Student: The target is a bacterial DUF3574 domain-containing protein, and the binder is a nanobody. Where do they meet?
Target: MATRPNAIKATLFFPLFDNDGNPFDQETWRWWQREMKRLDVDFSELGLAGGAWRGQKDRCRWIMTVIREEKLTEIREFLREARTRFGQTVMYLDYHPVFLDLVK
Starting nanobody: QVQLQESGGGLVQPGGSLRLSCAASGDISSIFAVGWYRQSPGKQRELVATIYGEDLAFHVYSVKGRFTISRENAKNAWYLQMNSLKPEDTGVYYCHADFYTGLESWGQGTQVTVSS

Predicted complex (target, then binder):
């Protein structure tokens, strides 16, 4: 029984299109898949998220994961490399502590 | 354009096993991920498992350890191995493809019935 937060719920977004409106190539997404496997975290893709960023509408893959706190360092490192591969100025990460209870 | 065809459904007793197959036709190089969804009568379609590329798999908690999503080495078939089946696994199972562009495709569904 958790009386204190024991996990982190994190949200990540990955764009479908570059700044010129072109889809990223398959090698970019194959790199993404290899890195997600290396992170070894359970995640859900919650669908596509729309938004406005710098006055332009974006479509992004919306990833949610629940992890132990020590995984945040690995996720930040992954996102730093992703920033370069997706040609972005920044990569989105938000997170908060949660009480995780796997009820049988 | 990609078309998906499920097969392998049927009637099975609790504790039994089934293997669902999803065959894709068309340009499968455009597929980012393949998943299995299920729909019980009166309920919304729910995710069961997803595979990204060859071997990055996710399974929802209720099937973890019992179901395994996989991809055939020939690159145009995906499977859902379902072991230790329970009556609550009953439903229509749909193959789903997610594309690099954000488009998607669905199969027609295959019925799985788990009953004594």
């Amino acid at each position: 029984m958790a009386t204190r937060p024991n996990a982190i719920k994190a949200t990540l977004f990955f764009p479908l299109f570059d700044n010129d409106g072109n889809p990223f190539d398959q090698e970019t997404w194959r790199w993404w898949q290899r890195e997600m496997k290396r992170l070894d975290v359970d995640f859900s893709e919650l669908g596509l998220a729309g938004g406005a960023w710098r006055g332009q509408k974006d479509r992004c893959r919306w990833i949610m994961t629940v992890i132990r706190e020590e995984k945040l360092t690995e996720i930040r490192e992954f996102l730093r490399e992703a920033r370069t591969r997706f040609g972005q100025t920044v990569m989105y990460l938000d997170y908060h502590p949660v009480f995780l209870d796997l009820v049988k | 354009q990609v078309q998906l065809q499920e097969s392998g459904g049927g009637l099975v007793q609790p504790g039994g096993s089934l293997r669902l197959s999803c065959a894709a036709s068309g340009d499968i190089s455009s597929i980012f991920a393949v998943g299995w969804y299920r729909q019980s009568p009166g309920k919304q379609r729910e995710l069961v498992a997803t595979i990204y590329g060859e071997d990055l798999a996710f399974h929802v908690y209720s099937v973890k350890g019992r179901f395994t999503i996989s991809r055939e080495n020939a690159k145009n078939a995906w499977y859902l191995q379902m072991n230790s089946l329970k009556p609550e696994d009953t439903g229509v199972y749909y193959c789903h493809a997610d594309f690099y562009t954000g488009l998607e495709s669905w199969g027609q569904g295959t019925q799985v019935t788990v009953s004594s």

Tutor: On a target helix bearing W29, W32, Q33 and K37, and the neighbouring strands around E45 and R61. Numbering is sequential along each chain, not an antibody scheme. All structures and outcomes here are computed, and none has been checked by experiment.

Student: Each mutant builds on the best design so far, the reference. Binder L56, in CDR2, rests against target Q33, M36, K37 and F43. Would one expect L56I to bind less well?

Tutor: Yes, weaker binding is predicted, and no reliable pose emerges. Branching nearer the backbone may fit this patch badly.

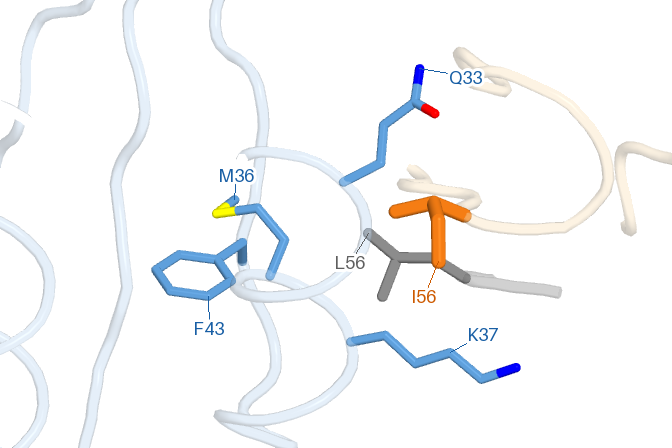
L56I by target Q33, M36, K37 and F43, with the old side chain gray, the new orange and the target blue. Each close-up shows one of several predicted models, with close polar atoms joined by dashes; the description keeps to bonds found in a majority of the models.

Student: Binder F32, in CDR1, touches target W29, W32 and R61, and its backbone hydrogen-bonds to Q33. Binder D98, in CDR3, pairs with target R61 but lies near E45. How does F32L+D98W look?

Tutor: Very promising: predicted binding improves greatly, making this the reference. The pose shifts, with L32 on target W29 and W98 on target L16 and L48. Binder L47 and T50 now reach target E45. Removing charge repulsion and covering hydrophobic surface could both help, but neither replacement can be credited alone.

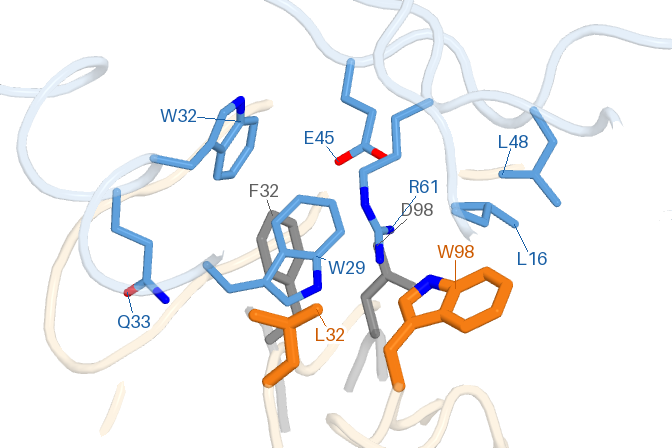
F32L+D98W with target L16, W29, W32, Q33, E45, L48 and R61.

Student: Binder E104, in CDR3, has no lasting target contact. Is E104D a better binder?

Tutor: No, they are predicted to be on par, so E104 stays. The shorter acid makes no lasting contact either.

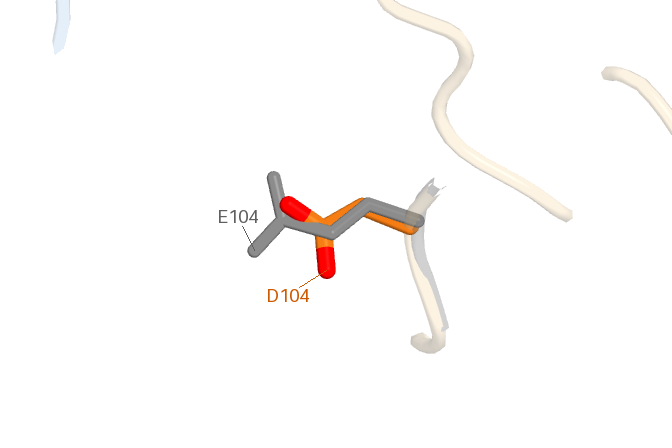
E104D, with no target residue near enough to draw.

Student: Binder T50, in CDR2, hydrogen-bonds to target E45. Does T50N gain or lose predicted affinity?

Tutor: It gains predicted affinity and becomes the reference. N50 keeps the bond and also lies snugly against E45, perhaps because its amide reaches further than the hydroxyl.

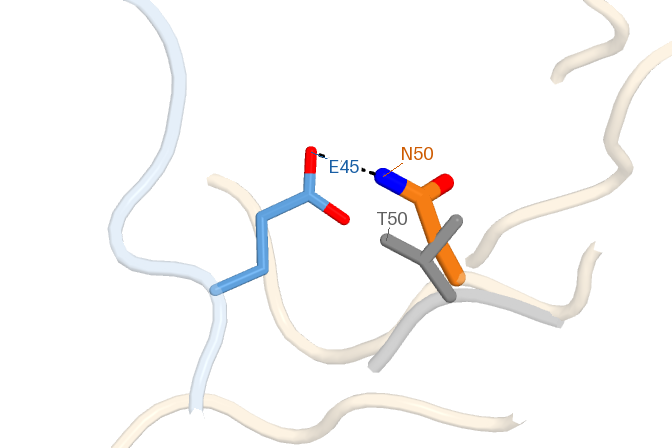
T50N beside target E45.

Student: Binder F58, in CDR2, covers target W32, M36, F43, E45 and I63, while F99, in CDR3, has no persistent contact. Is F58V+F99L expected to bind less well?

Tutor: Yes, weaker binding is predicted, so both replacements are dropped. V58 retains only F43 and E45, and L99 stays out of contact. Valine may be too short, though the second replacement could also contribute.

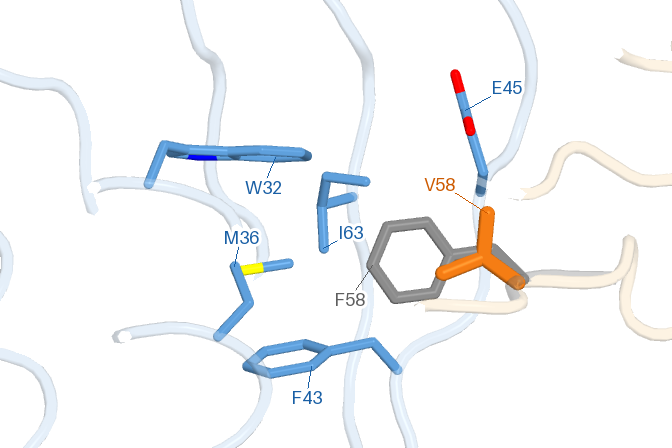
F58V with target W32, M36, F43, E45 and I63.

Student: Binder D55, in CDR2, forms a salt bridge with target K37. How does D55Q look?

Tutor: Very poor; modelled binding deteriorates sharply. Neutral glutamine only grazes K37, and binder L56 loses that lysine too. Losing the complementary charge may unsettle the loop.

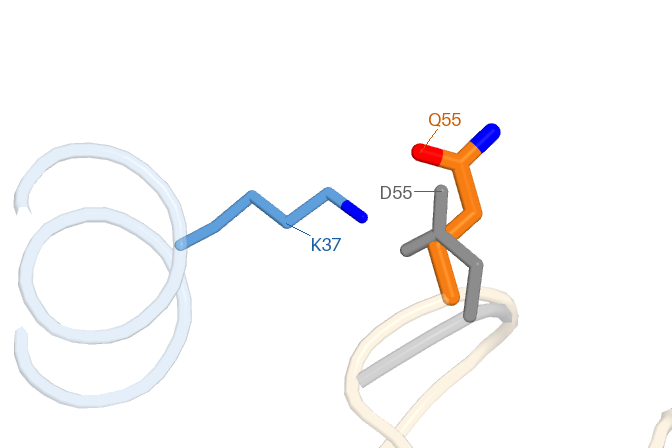
D55Q beside target K37.

Student: Binder G53, also in CDR2, just brushes target Q33. Is G53P better than the reference?

Tutor: No, it is predicted to be poorer. Proline skims target R30 and Q33. Binder E54 gains a salt bridge to target R34, but D55 loses its bridge and Y52 its packing on Q33. The loop may need glycine's freedom.

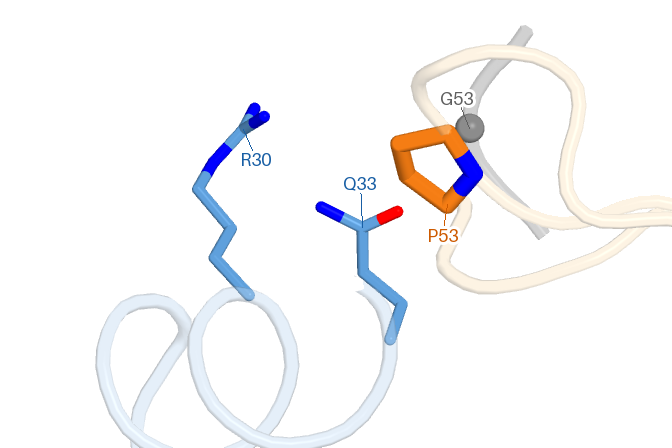
G53P near target R30 and Q33.

Student: Binder L32 leans on target W29. Tell me whether L32Q gains or loses predicted affinity.

Tutor: Neither; computed affinity is about the same, and L32 stays. Glutamine keeps W29 and hydrogen-bonds to target R61, possibly just offsetting the cost of shedding water.

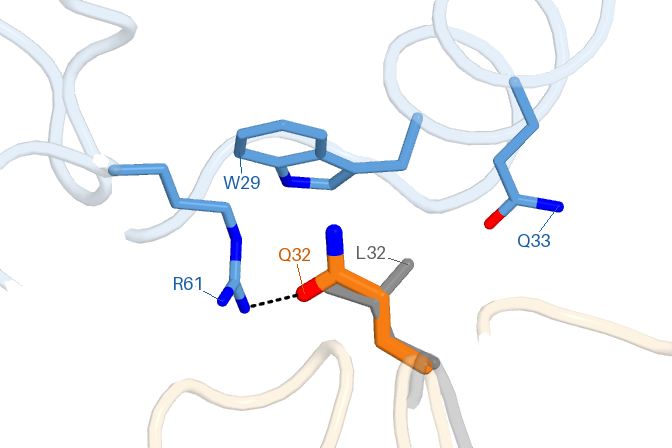
L32Q with target W29, Q33 and R61.

Student: Back to binder F58, spanning target W32, M36, F43, E45 and I63. Would one expect F58L to bind less well?

Tutor: No, better binding is expected, and it becomes the reference. Leucine touches only F43 and E45, but binder H59 now makes a backbone-to-backbone hydrogen bond with target E45. A slimmer side chain may let the backbones approach. D55 loses its salt bridge here, so that bridge alone probably doesn't explain D55Q.

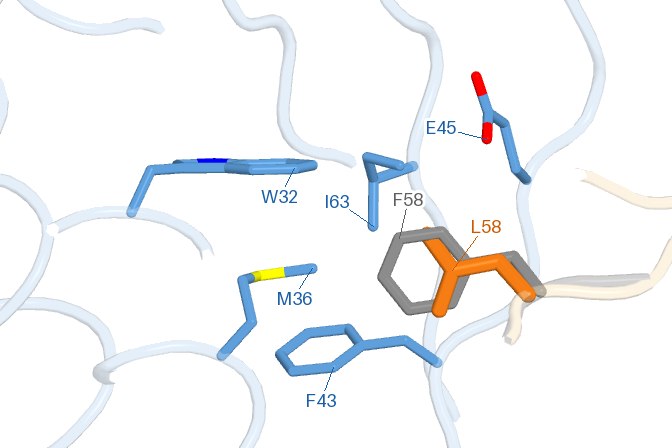
F58L with target W32, M36, F43, E45 and I63.

Student: In this reference, binder E104 lightly touches target R59. How does E104P look?

Tutor: Predicted binding deteriorates badly. The pose shifts, P104 grazes target V90, and binder N50, Y61 and W98 lose packing contacts. Since aspartate is tolerated, proline probably distorts CDR3, though the lost charge may matter too.

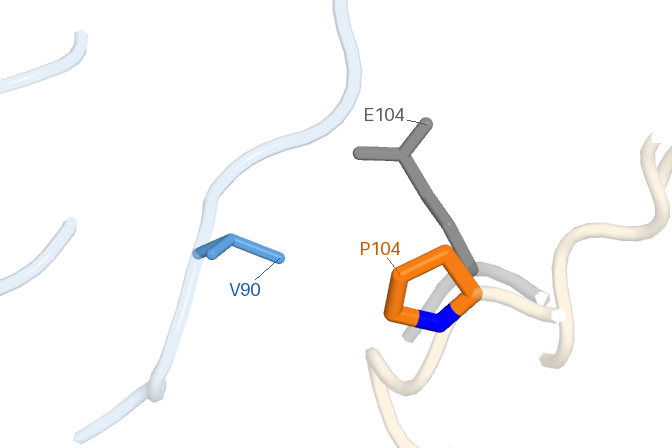
E104P near target V90, with the old binder laid onto the new pose.

Student: Binder L32 still sits on target W29. Is L32D the better binder?

Tutor: No, it is poorer in the prediction, despite keeping W29, hydrogen-bonding to target Q33 and forming a salt bridge with target R61. Beside a tryptophan, a charge may cost more to strip of water than neutral glutamine does.

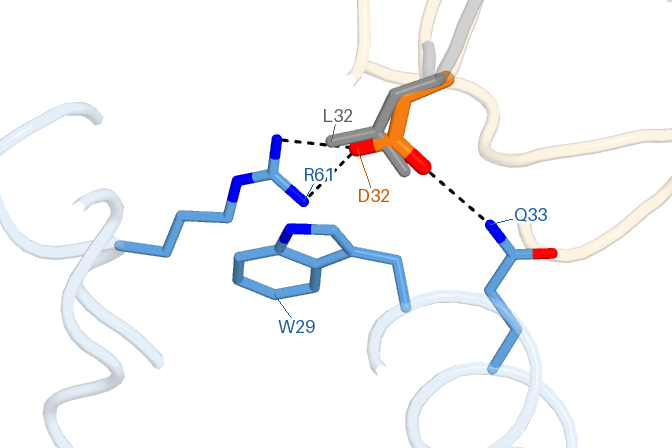
L32D with target W29, Q33 and R61.

Student: Binder Y100, in CDR3, lies against target Q26 and W29. Does Y100R gain or lose modelled affinity?

Tutor: It loses a great deal of predicted affinity, and no dependable pose is found. A flexible, charged side chain is probably a poor substitute for a ring against W29.

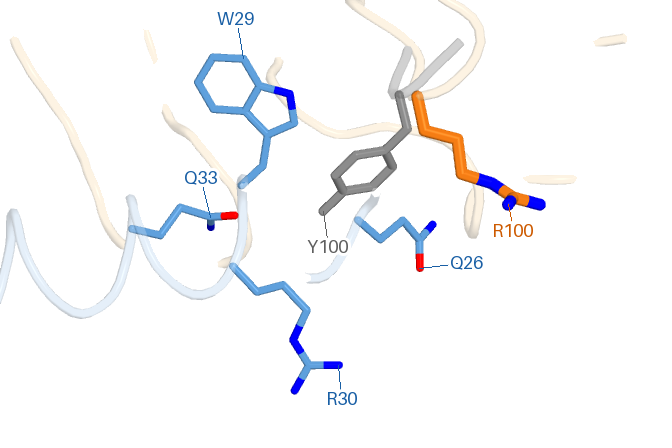
Y100R laid onto the earlier design's pose, with target Q26, W29, R30 and Q33.

Student: Binder Y52, in CDR2, contacts target W32, Q33, E45 and R61, hydrogen-bonding to E45. Would one expect Y52W to bind less well?

Tutor: Yes, far weaker binding is predicted. Tryptophan keeps the hydrogen bond and most neighbours, trading packing on E45 for target W29. The contacts hardly explain so large a drop; its bulk may fit awkwardly.

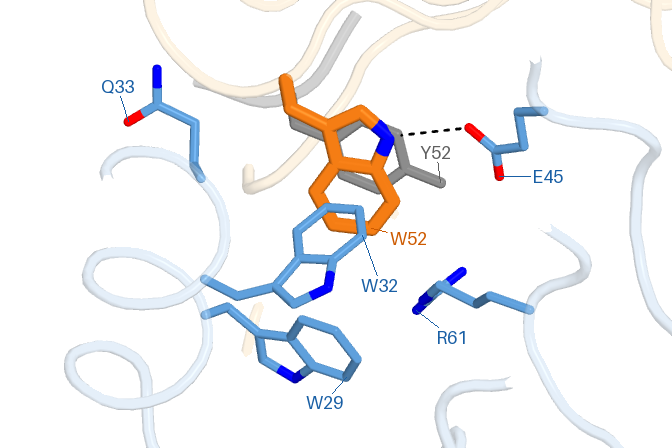
Y52W with target W29, W32, Q33, E45 and R61.

Student: Binder L58 rests on target F43 and E45. How does L58P look?

Tutor: Very poor; computed binding falls steeply, with no trustworthy pose. Proline may bend the backbone next to binder H59, spoiling its bond to target E45.

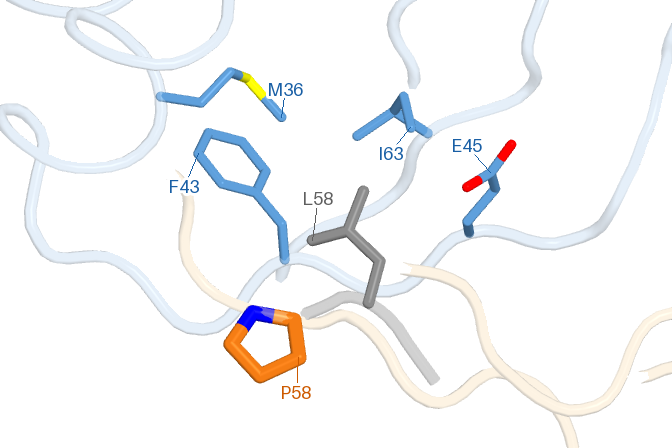
L58P laid onto the earlier design's pose, with target M36, F43, E45 and I63.

Student: With binder L58 on target F43 and E45, and binder Y100 on target Q26 and W29, is L58A+Y100F an improvement?

Tutor: No, it is predicted to be a much poorer binder. F100 keeps both partners, while A58 touches target F43 and S44, and binder H59 loses its backbone bond to E45. Alanine may be too small, but the missing tyrosine hydroxyl could share the blame.

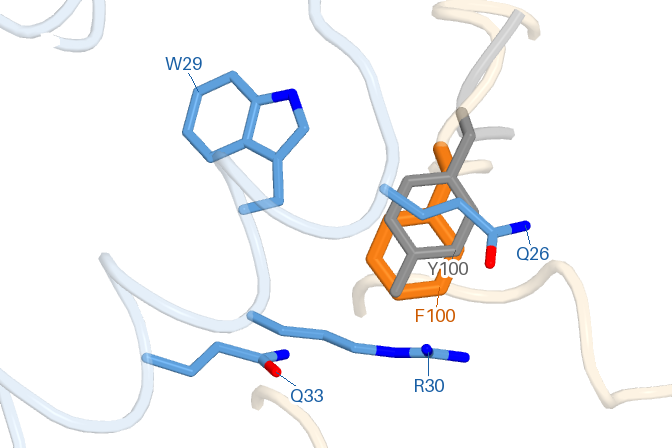
Y100F with target Q26, W29, R30 and Q33.

Student: Binder S30, in CDR1, grazes target Q26, and binder Y52 meets target W32, Q33, E45 and R61. Does S30V+Y52T gain or lose computed affinity?

Tutor: It loses heavily in the prediction and has no convincing pose. Threonine probably cannot span the space tyrosine fills, although the two effects cannot be separated.

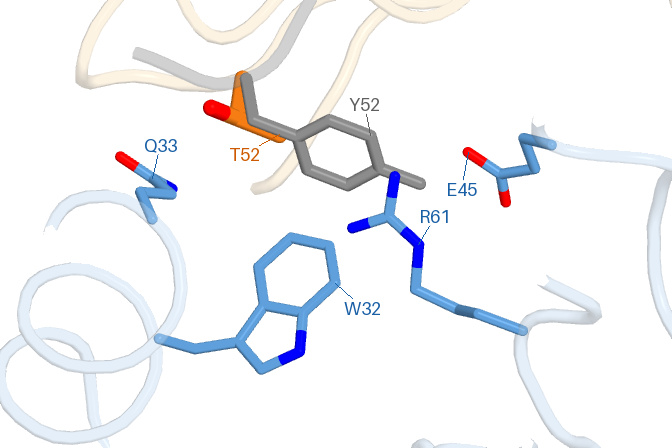
Y52T with target W32, Q33, E45 and R61.

Student: Which design comes out best?

Tutor: F32L+T50N+F58L+D98W, which has a confidently modelled interface and is predicted to bind far better than the start.
Final nanobody: QVQLQESGGGLVQPGGSLRLSCAASGDISSILAVGWYRQSPGKQRELVANIYGEDLALHVYSVKGRFTISRENAKNAWYLQMNSLKPEDTGVYYCHAWFYTGLESWGQGTQVTVSS

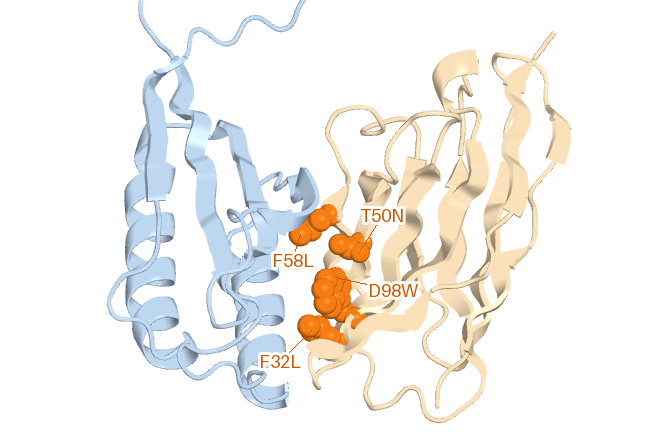
The final complex, with the target pale blue, the binder pale orange and side chains differing from the start as orange spheres.

Student: So what does this target want from a binder?

Tutor: The predictions favor surrounding target E45 with binder N50's amide, Y52's hydrogen-bonding ring and H59's backbone, helped by a medium-sized leucine at 58. Along the target helix they favor binder L56, Y100 against W29, and a neutral leucine or glutamine at 32. Binder W98, which arrives together with L32, covers target L16 and L48. In the binder framework, L47 and Y61 rest on the target strands, and K64 pairs with target D42.

They also favor keeping binder D55 and G53. They argue against proline at 53, 58 or 104, isoleucine at 56, aspartate at 32, arginine at 100 and tryptophan at 52, and less certainly against small residues at 52 or 58. Fit appears to matter more than extra contacts.